# Substitutions in a nanobody directed at L-2,4-diaminobutyric acid acetyltransferase

The starting design is a 125-residue nanobody that meets its target, an alphaproteobacterial L-2,4-diaminobutyric acid acetyltransferase, mainly through CDR2 and CDR3. All structures here are computer models, and all binding effects are predicted from them rather than measured.

Target: MPRDGILGDSVSDLGKGSAGPDRSKPEITFRAPEVEDGSEVWRLIQDINALDDNSMYCNLLQCSHFSETCGLAEMDGEIVGWVSGYRPPSDPDTLFVWQVAVHPKARGQGVAKRLILWVLGQQQNRDVRFLHSTITASNKASWALFTSIAAAYDADMDRDAHFEEELHFDGEAKTEHLVQIGPIRHRRLKQVA

Starting design: DVQLVESGGGSVQAGGSLRLSCAASGKTSGINIVGWFRQAPGKEREGVAAGIVLFGDFYYADSVKGRFTVSLDNAENTVYLQMNSLKPEDTALYYCAAAVRIESGGFIGIFKTYWGQGTQVTVSS

Modelled complex:
Amino acid sequence: MPRDGILGDSVSDLGKGSAGPDRSKPEITFRAPEVEDGSEVWRLIQDINALDDNSMYCNLLQCSHFSETCGLAEMDGEIVGWVSGYRPPSDPDTLFVWQVAVHPKARGQGVAKRLILWVLGQQQNRDVRFLHSTITASNKASWALFTSIAAAYDADMDRDAHFEEELHFDGEAKTEHLVQIGPIRHRRLKQVA
Amino acid sequence: DVQLVESGGGSVQAGGSLRLSCAASGKTSGINIVGWFRQAPGKEREGVAAGIVLFGDFYYADSVKGRFTVSLDNAENTVYLQMNSLKPEDTALYYCAAAVRIESGGFIGIFKTYWGQGTQVTVSS
């Protein structure tokens, strides 16, 4: 069972607009995934939670188009962070975040937030106006992450929807909440890069 | 748990068609993503098509785009793969898969994937 403090540190370390990068740590760079990255993303997920089988994200990458709404973080030539997202055809100005994962060795550097901001900053995503996800009420690290993103964009954040359709999580009967951030003003994206 | 049972495989001549079915049972309400994979002899398993259940969107590998179509019957918890204009290189064991979103470790979107046993498709020239 994961500890709240450890996870919270990895997803919410951007506080008050720190100046330059910390040169005592390896530099983290961001890029879009390619189909060939699926195995390494799977290993990242396995290192965090051995029960996860990320084969479906490999399939999505191979079927194309999701690479434009996904991102990888690399450190020393190794994938240490992953975000997957999707722009629904019915709501094309929305980016829905499916999965965010950060390797423990890359924590404390705002990788989760920087990944999402990096994806939103890509040219093909400059018309995105809203950021959505579903998270359970007890997932404090994820709530802190999205709160921090809303603050970075000076955007409204709404958490009033219960996702009670037939698409519930299995295992325990937990209610997911829809998090909605927007409108997004992309002029702020360069502050974090 | 989720159980997946594929059917509809078989032998056809090149240019023919087959329709695969994948019936899901168990705790199916948590399924977020469905997909089809295939594995030819001596090759790694590869993704063929995927469906995002929430939005009803379907995506395809380039090698099958325009020939294969995925559809979903939510009322019957069944995923279909319509395969048209089949080629010998489509010969493979075809697997259905479904991913259930599980929250673990405070991260968003950890998935557990369930697999069917597979159904053989053989395309002769």

Numbering is sequential along each chain and follows no antibody scheme. CDR2 lies against the target's Phe66, Tyr86 and Pro89, while CDR3 reaches its Trp98, Val100 and Thr134. Each trial alters the working design, the best nanobody so far. Substitutions come in groups, so their individual effects can only be inferred.

## Trial 1. Phe55→Asp + Tyr59→Phe

The binder's Phe55 and Tyr59 rest on the target's Tyr86 and Phe66, respectively. Changing both is predicted to hurt binding. No reliable pose emerges, although a carboxylate is plausibly a poor replacement for a ring lying against another ring.

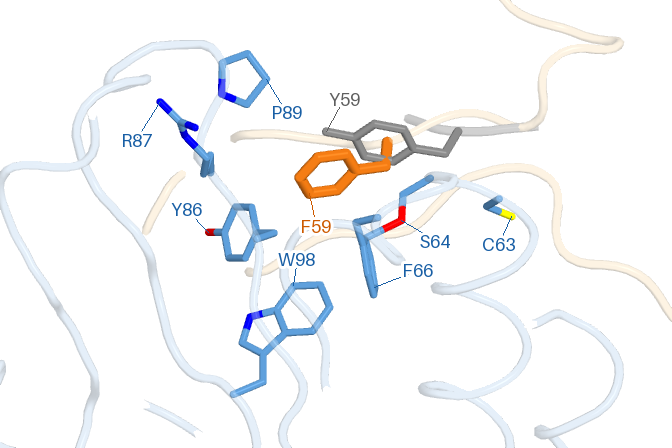
Tyr59→Phe near the target's Phe66, Tyr86 and Arg87, with the old side chain gray, the new one orange and target residues blue. These views use one predicted model apiece and draw its polar contacts as dashes; the text goes by what most predictions agree on, which may be fewer bonds.

## Trial 2. Val34→Tyr + Ala98→Leu + Arg101→Trp

The binder's Val34 and Ala98 make no steady contact, whereas its Arg101 hydrogen-bonds to the target's Thr134, touches Phe169 and forms a salt bridge with Glu176. According to the model, the substitutions likely diminish binding. The pose is uncertain, but tryptophan could not reproduce arginine's charge pairing.

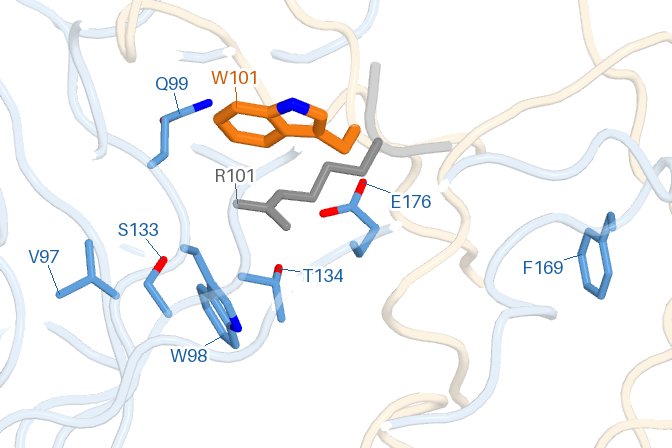
Arg101→Trp near the target's Thr134, Phe169 and Glu176.

## Trial 3. Ser29→Asp + Val34→Asn + Arg101→Met

The binder's Ser29 grazes the target's His168, while Val34 and Arg101 sit as before. Following these substitutions, the complex is predicted to be less stable, again without a dependable pose. Methionine is long and flexible, but like tryptophan it lacks the guanidinium group this polar site seems to favor.

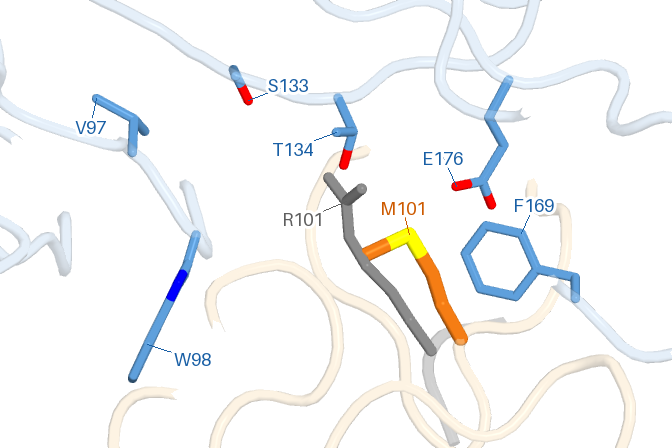
Arg101→Met near the target's Ser133, Thr134 and Glu176.

## Trial 4. Glu103→Ala + Phe111→Tyr

The binder's Glu103 hydrogen-bonds to the target's Thr136 and Asn139, and its Phe111 lies against Tyr57 and Trp98. With both replaced, the binder is expected to underperform the working design, still the starting sequence. Its placement is unresolved, though alanine necessarily gives up the side-chain hydrogen bonds.

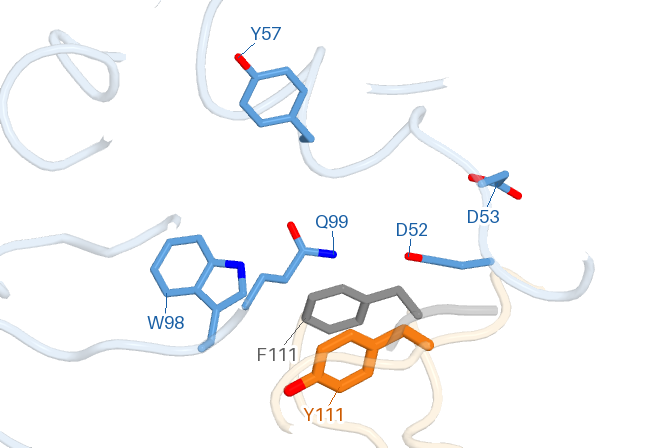
Phe111→Tyr near the target's Asp52, Tyr57 and Trp98.

## Trial 5. Phe55→Tyr + Asp57→Ser

The binder's Phe55 contacts the target's Tyr86, and its Asp57 contacts Pro89. This pair is predicted to help binding greatly and enters the working design.

In a shifted pose, the binder's Tyr55 rests on the target's Pro88 and Phe96 and hydrogen-bonds to His132. Its Ser57 bonds to the target's Ser90 and Tyr86, and its Tyr59 gains a bond to the target's Arg87 backbone. Tyrosine probably suits the site by adding a hydroxyl while keeping the ring, and serine by offering a small, neutral partner to the target loop.

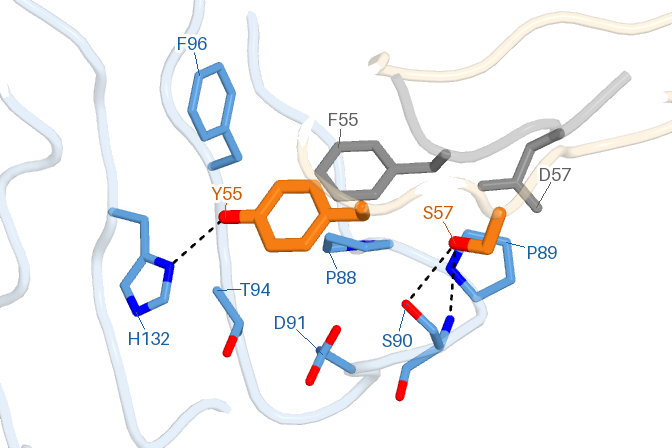
Phe55→Tyr + Asp57→Ser near the target's Pro88, Ser90, Phe96 and His132.

## Trial 6. Ile33→Phe + Ile52→Leu + Gly106→Asp

The binder's Ile33 touches the target's Met56 and Trp98, its Ile52 touches Tyr86 and Phe96, and its Gly106 backbone bonds to Asn139. The model suggests that these substitutions enhance binding, and all are retained.

The pose shifts again. The binder's Phe33 stays on the target's Trp98, its Leu52 spans Tyr86, Phe96 and Trp98, and its Asp106 forms a salt bridge with Arg107. Fuller coverage of the aromatic cluster, the new charge pair, or both may be responsible.

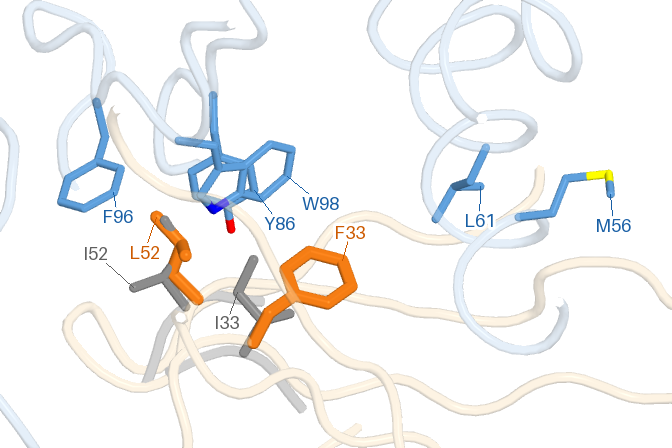
Ile52→Leu + Ile33→Phe near the target's Tyr86, Phe96 and Trp98.

## Trial 7. Gly56→Arg + Tyr59→Asp + Phe111→Tyr

The binder's Gly56 skims the target's Leu167, its Tyr59 covers Phe66, Tyr86, Arg87 and Pro89, and its Phe111 contacts Trp98 and Gln99. After substitution, the modelled complex is less stable.

As the pose moves, the binder's Asp59 reaches only the target's Ser64, its Arg56 hardly engages Glu166, and its Tyr111 loses Gln99. Removing the broad aromatic contact at position 59 is a likely cost.

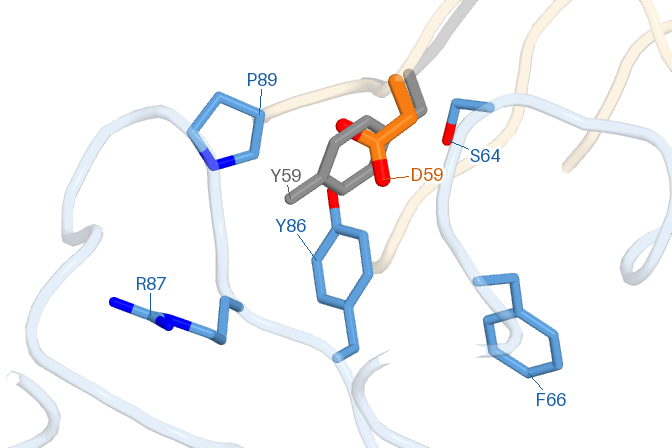
Tyr59→Asp near the target's Ser64, Phe66, Arg87 and Pro89.

## Trial 8. Ser57→Asp + Tyr59→Phe + Phe111→Leu

The binder's Ser57 bonds to the target's Tyr86 and Ser90, its Tyr59 bonds to the Arg87 backbone, and its Phe111 rests on Trp98 and Gln99. With these three replaced, the binder falls short of the working design in the prediction.

Their packing partners are unchanged, but the hydrogen bonds to the target's Tyr86 and Arg87 disappear, as does the salt bridge to its Arg107. The hydroxyl of the binder's Tyr59 may therefore matter alongside its ring.

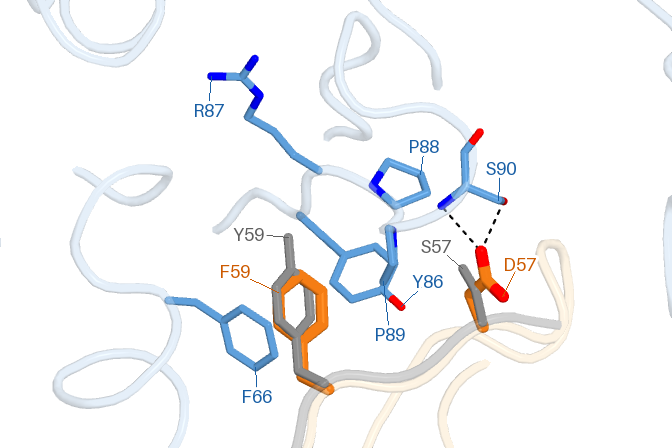
Tyr59→Phe + Ser57→Asp near the target's Tyr86, Arg87 and Ser90.

## Trial 9. Ile102→Val + Phe107→Ile + Thr113→Glu

The binder's Ile102 brushes the target's Asn49 and Leu51, its Phe107 lies against Ile48, Ala101, Val102 and Arg107, and its Thr113 touches Cys58. These substitutions are predicted to help binding and are carried forward.

The binder's Ile107 settles among the target's Ile45, Ile48 and Ala101, its Glu113 hydrogen-bonds to Ser55, and its Val102 makes no steady contact. Elsewhere, the binder's Phe33 reaches the target's Phe66, and its Arg101 gains Phe96 and Val97. A branched side chain may fit the aliphatic patch better than a ring, and the added polar bond may also contribute.

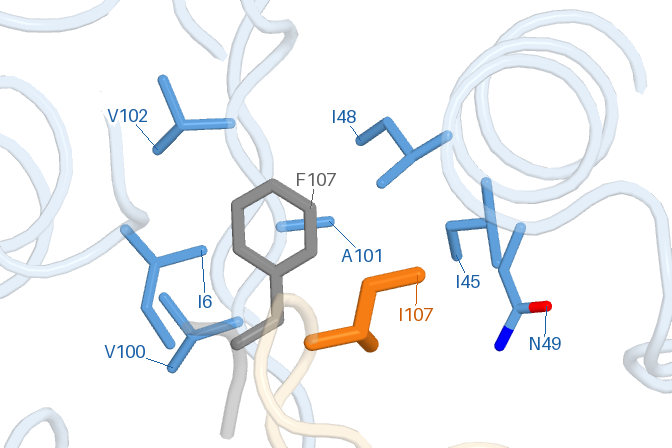
Phe107→Ile near the target's Ile45, Ile48 and Ala101.

## Trial 10. Ser29→Val + Asp106→Met + Phe111→Thr

The binder's Ser29 touches the target's Glu172, and its Asp106 now makes only glancing contacts. Its Phe111 packs against the target's Cys58, Trp98 and Gln99, with backbone bonds to Asn54 and Ser55. By the model's account, the substitutions likely diminish binding sharply.

The binder's Val29 moves to the target's Leu167 and His168, its Met106 remains peripheral, and its Thr111 makes only a hydrogen bond to Trp98. Threonine seems unable to replace the ring's nonpolar surface.

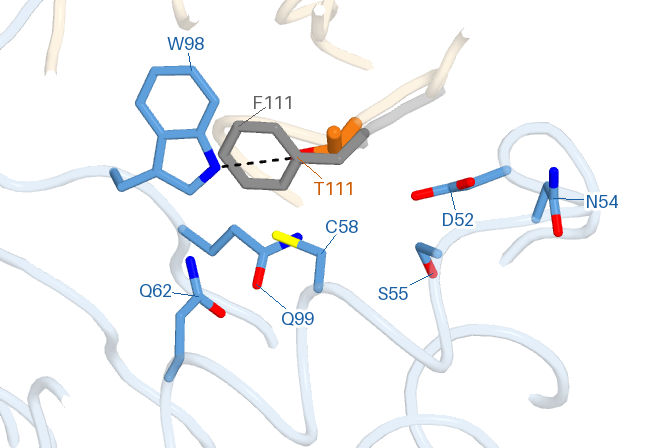
Phe111→Thr near the target's Ser55, Cys58, Trp98 and Gln99.

## Trial 11. Tyr59→Asn + Ser104→Lys + Phe111→His

The binder's Tyr59 spans the target's Phe66, Tyr86 and Pro89 and bonds to Arg87, its Ser104 grazes Asn49 and Asn139, and its Phe111 sits as before. Following the changes, the complex is predicted to be much less stable.

The binder's Asn59 retains only the target's Pro89, its His111 retains only Trp98, and its Lys104 touches Asn49. Smaller, more polar residues at both aromatic positions probably give up too much packing.

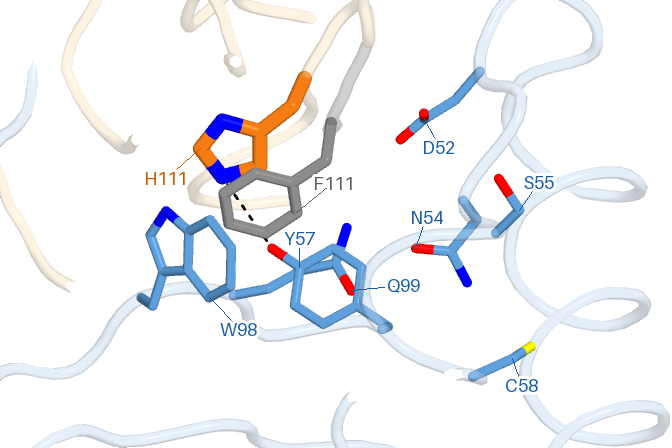
Phe111→His near the target's Asn54, Ser55, Cys58 and Trp98.

## Trial 12. Asn32→His + Asp106→Leu + Phe111→Tyr

The binder's Asn32 hydrogen-bonds to the target's Trp98, which its Phe111 also contacts, while its Asp106 lies at the margin. With the replacements in place, the binder is expected to trail the working design by a wide margin.

The pose shifts, the binder's His32 loses the hydrogen bond, and its Leu106 finds no steady partner. Its Tyr111 keeps only the target's Trp98, suggesting that even an added hydroxyl may be awkward here.

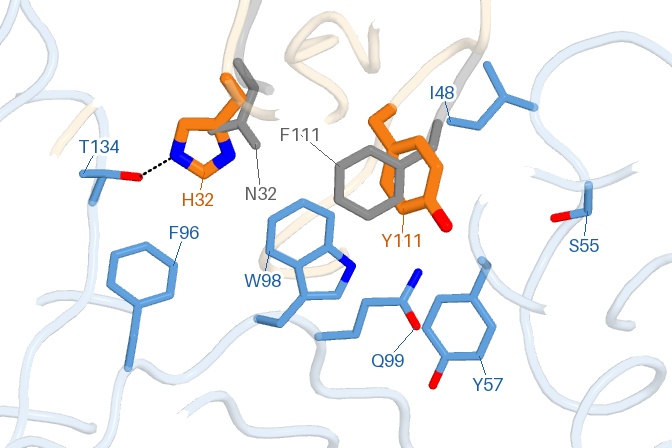
Phe111→Tyr + Asn32→His near the target's Trp98, Gln99 and Thr134.

## Trial 13. Leu52→Ser + Leu54→Tyr + Phe111→Trp

The binder's Leu52 covers the target's Tyr86, Phe96 and Trp98, its Leu54 contacts Phe96, Phe163, Glu166 and Leu167, and its Phe111 is backbone-bonded to Asn54 and Ser55. This combination is predicted to hurt binding severely.

In an altered pose, the binder's Ser52 keeps only the target's Tyr86, and its Tyr54 leaves both phenylalanines. Its Trp111 engages the target's Tyr57, Trp98 and Gln99 but loses the backbone bonds. Uncovering the aromatic cluster is a plausible cause.

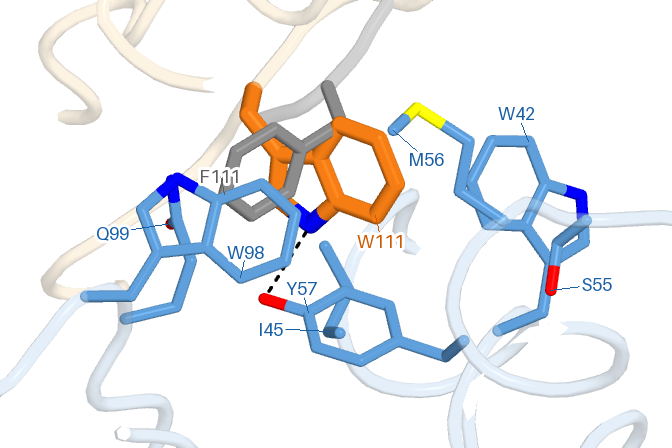
Phe111→Trp near the target's Tyr57, Trp98 and Gln99.

## Trial 14. Ser57→Lys + Glu113→Tyr

The binder's Ser57 and Glu113 hydrogen-bond to the target's Ser90 and Ser55, respectively. The model indicates that replacing them likely weakens binding substantially.

The binder's Lys57 still touches the target's Pro89 and Ser90, and its Tyr113 lies against Asn54 and Met56, but neither forms a hydrogen bond. Bulk apparently does not compensate for well-placed polar groups.

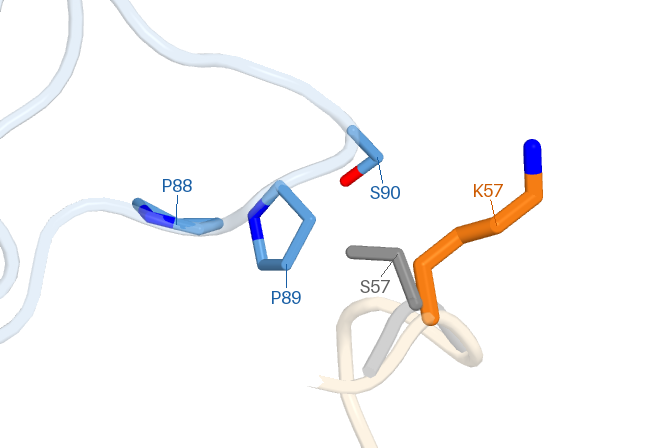
Ser57→Lys near the target's Pro88, Pro89 and Ser90.

## Trial 15. Ile108→Tyr + Lys112→Glu

The binder's Ile108 nestles against the target's Ile6, Val100 and Ser142, while its Lys112 skims Asp52 and Asp53. After both changes, the computed complex is far less stable.

The binder's Tyr108 gains hydrogen bonds to the target's Ser133 and Thr134, but leaves Ile6 and Ser142 as the pose shifts. The ring may be too large, and the binder's Glu112, which makes no steady contact, may be repelled by the target's aspartates.

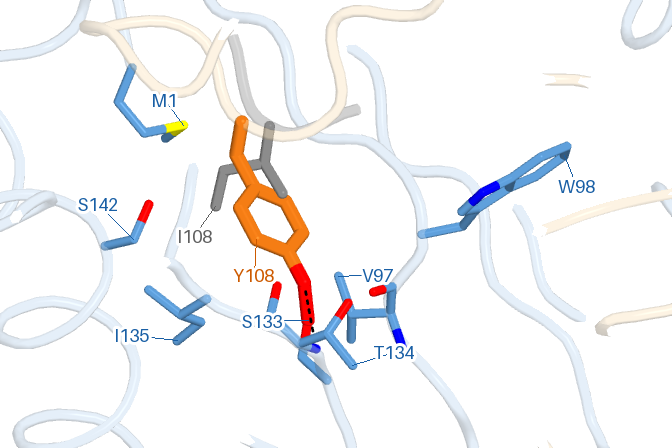
Ile108→Tyr near the target's Ser133, Thr134 and Ser142.

## Trial 16. Val34→Phe + Gly56→Val + Gly105→Thr

The binder's Val34, Gly56 and Gly105 make only slight contact with the target's Phe169, Leu167 and Ile6, respectively. With larger residues in place, the binder is predicted to underperform the working design markedly.

The binder's Phe34 and Val56 add packing around the target's Leu167, while its Thr105 stays marginal. Its Phe33 loses the target's Phe66, and its Leu52 loses a bond to Tyr86. The contacts do not clearly explain so large a decline; the loops may need glycine's flexibility.

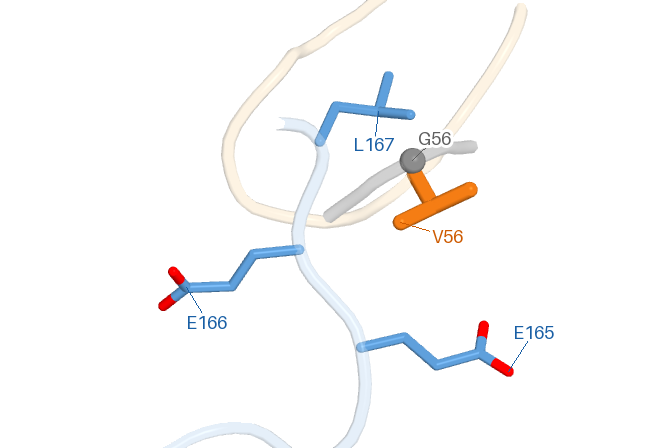
Gly56→Val near the target's Glu165, Glu166 and Leu167.

## Trial 17. Ile31→Val + Gly56→Pro + Ser104→Thr

The binder's Ile31 rests on the target's Phe169, its Gly56 grazes Leu167, and its Ser104 grazes Asn49 and Asn139. These substitutions are predicted to hurt binding greatly.

The binder's Val31 keeps the target's Phe169, its Pro56 touches Ser90, and its Thr104 touches Asn49. Its Arg101, however, loses the target's Phe96 and Val97. Proline may distort CDR2, consistent with the poor predictions for arginine and valine at this position.

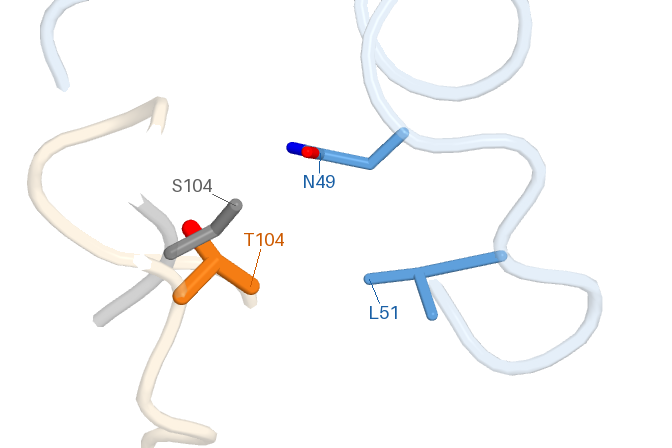
Ser104→Thr near the target's Asn49 and Leu51.

## The resulting design

The best design is that of trial 9, which also carries the substitutions of trials 5 and 6. It has a confidently modelled interface and is predicted to bind far better than the starting nanobody.

Final design: DVQLVESGGGSVQAGGSLRLSCAASGKTSGINFVGWFRQAPGKEREGVAAGLVLYGSFYYADSVKGRFTVSLDNAENTVYLQMNSLKPEDTALYYCAAAVRVESGDIIGIFKEYWGQGTQVTVSS

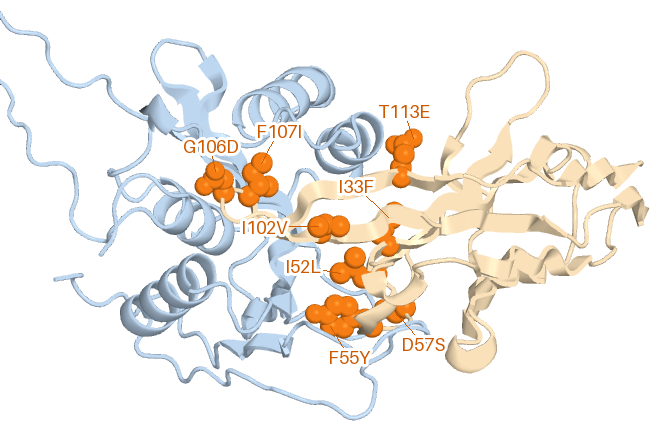
The whole final complex, with the target pale blue, the binder pale orange and the side chains that differ from the start as orange spheres.

## What the target wants from a binder

The predictions favor hydrophobic coverage of the target's Phe66, Tyr86, Phe96 and Trp98, supplied by the binder's Phe33, Leu52, Leu54 and Phe111. Around the target's Arg87 to Ser90 loop and His132, they favor hydroxyl-bearing residues: tyrosine at binder positions 55 and 59, and serine at 57.

In CDR3, they favor isoleucine at 107 and 108, facing the target's Ile45, Ile48 and Val100. Polar anchoring comes from the binder's Arg101, Glu103 and Glu113, which bond to the target's Thr134, Thr136 and Ser55, respectively.

The predictions disfavor small polar residues at binder positions 52 and 59, charge at 55 or 57, and replacement of Gly56, Arg101 or Phe111, although none of these changes was tested alone. They also give little reason to add bulk at the margins, where new contacts often accompany the loss of established ones.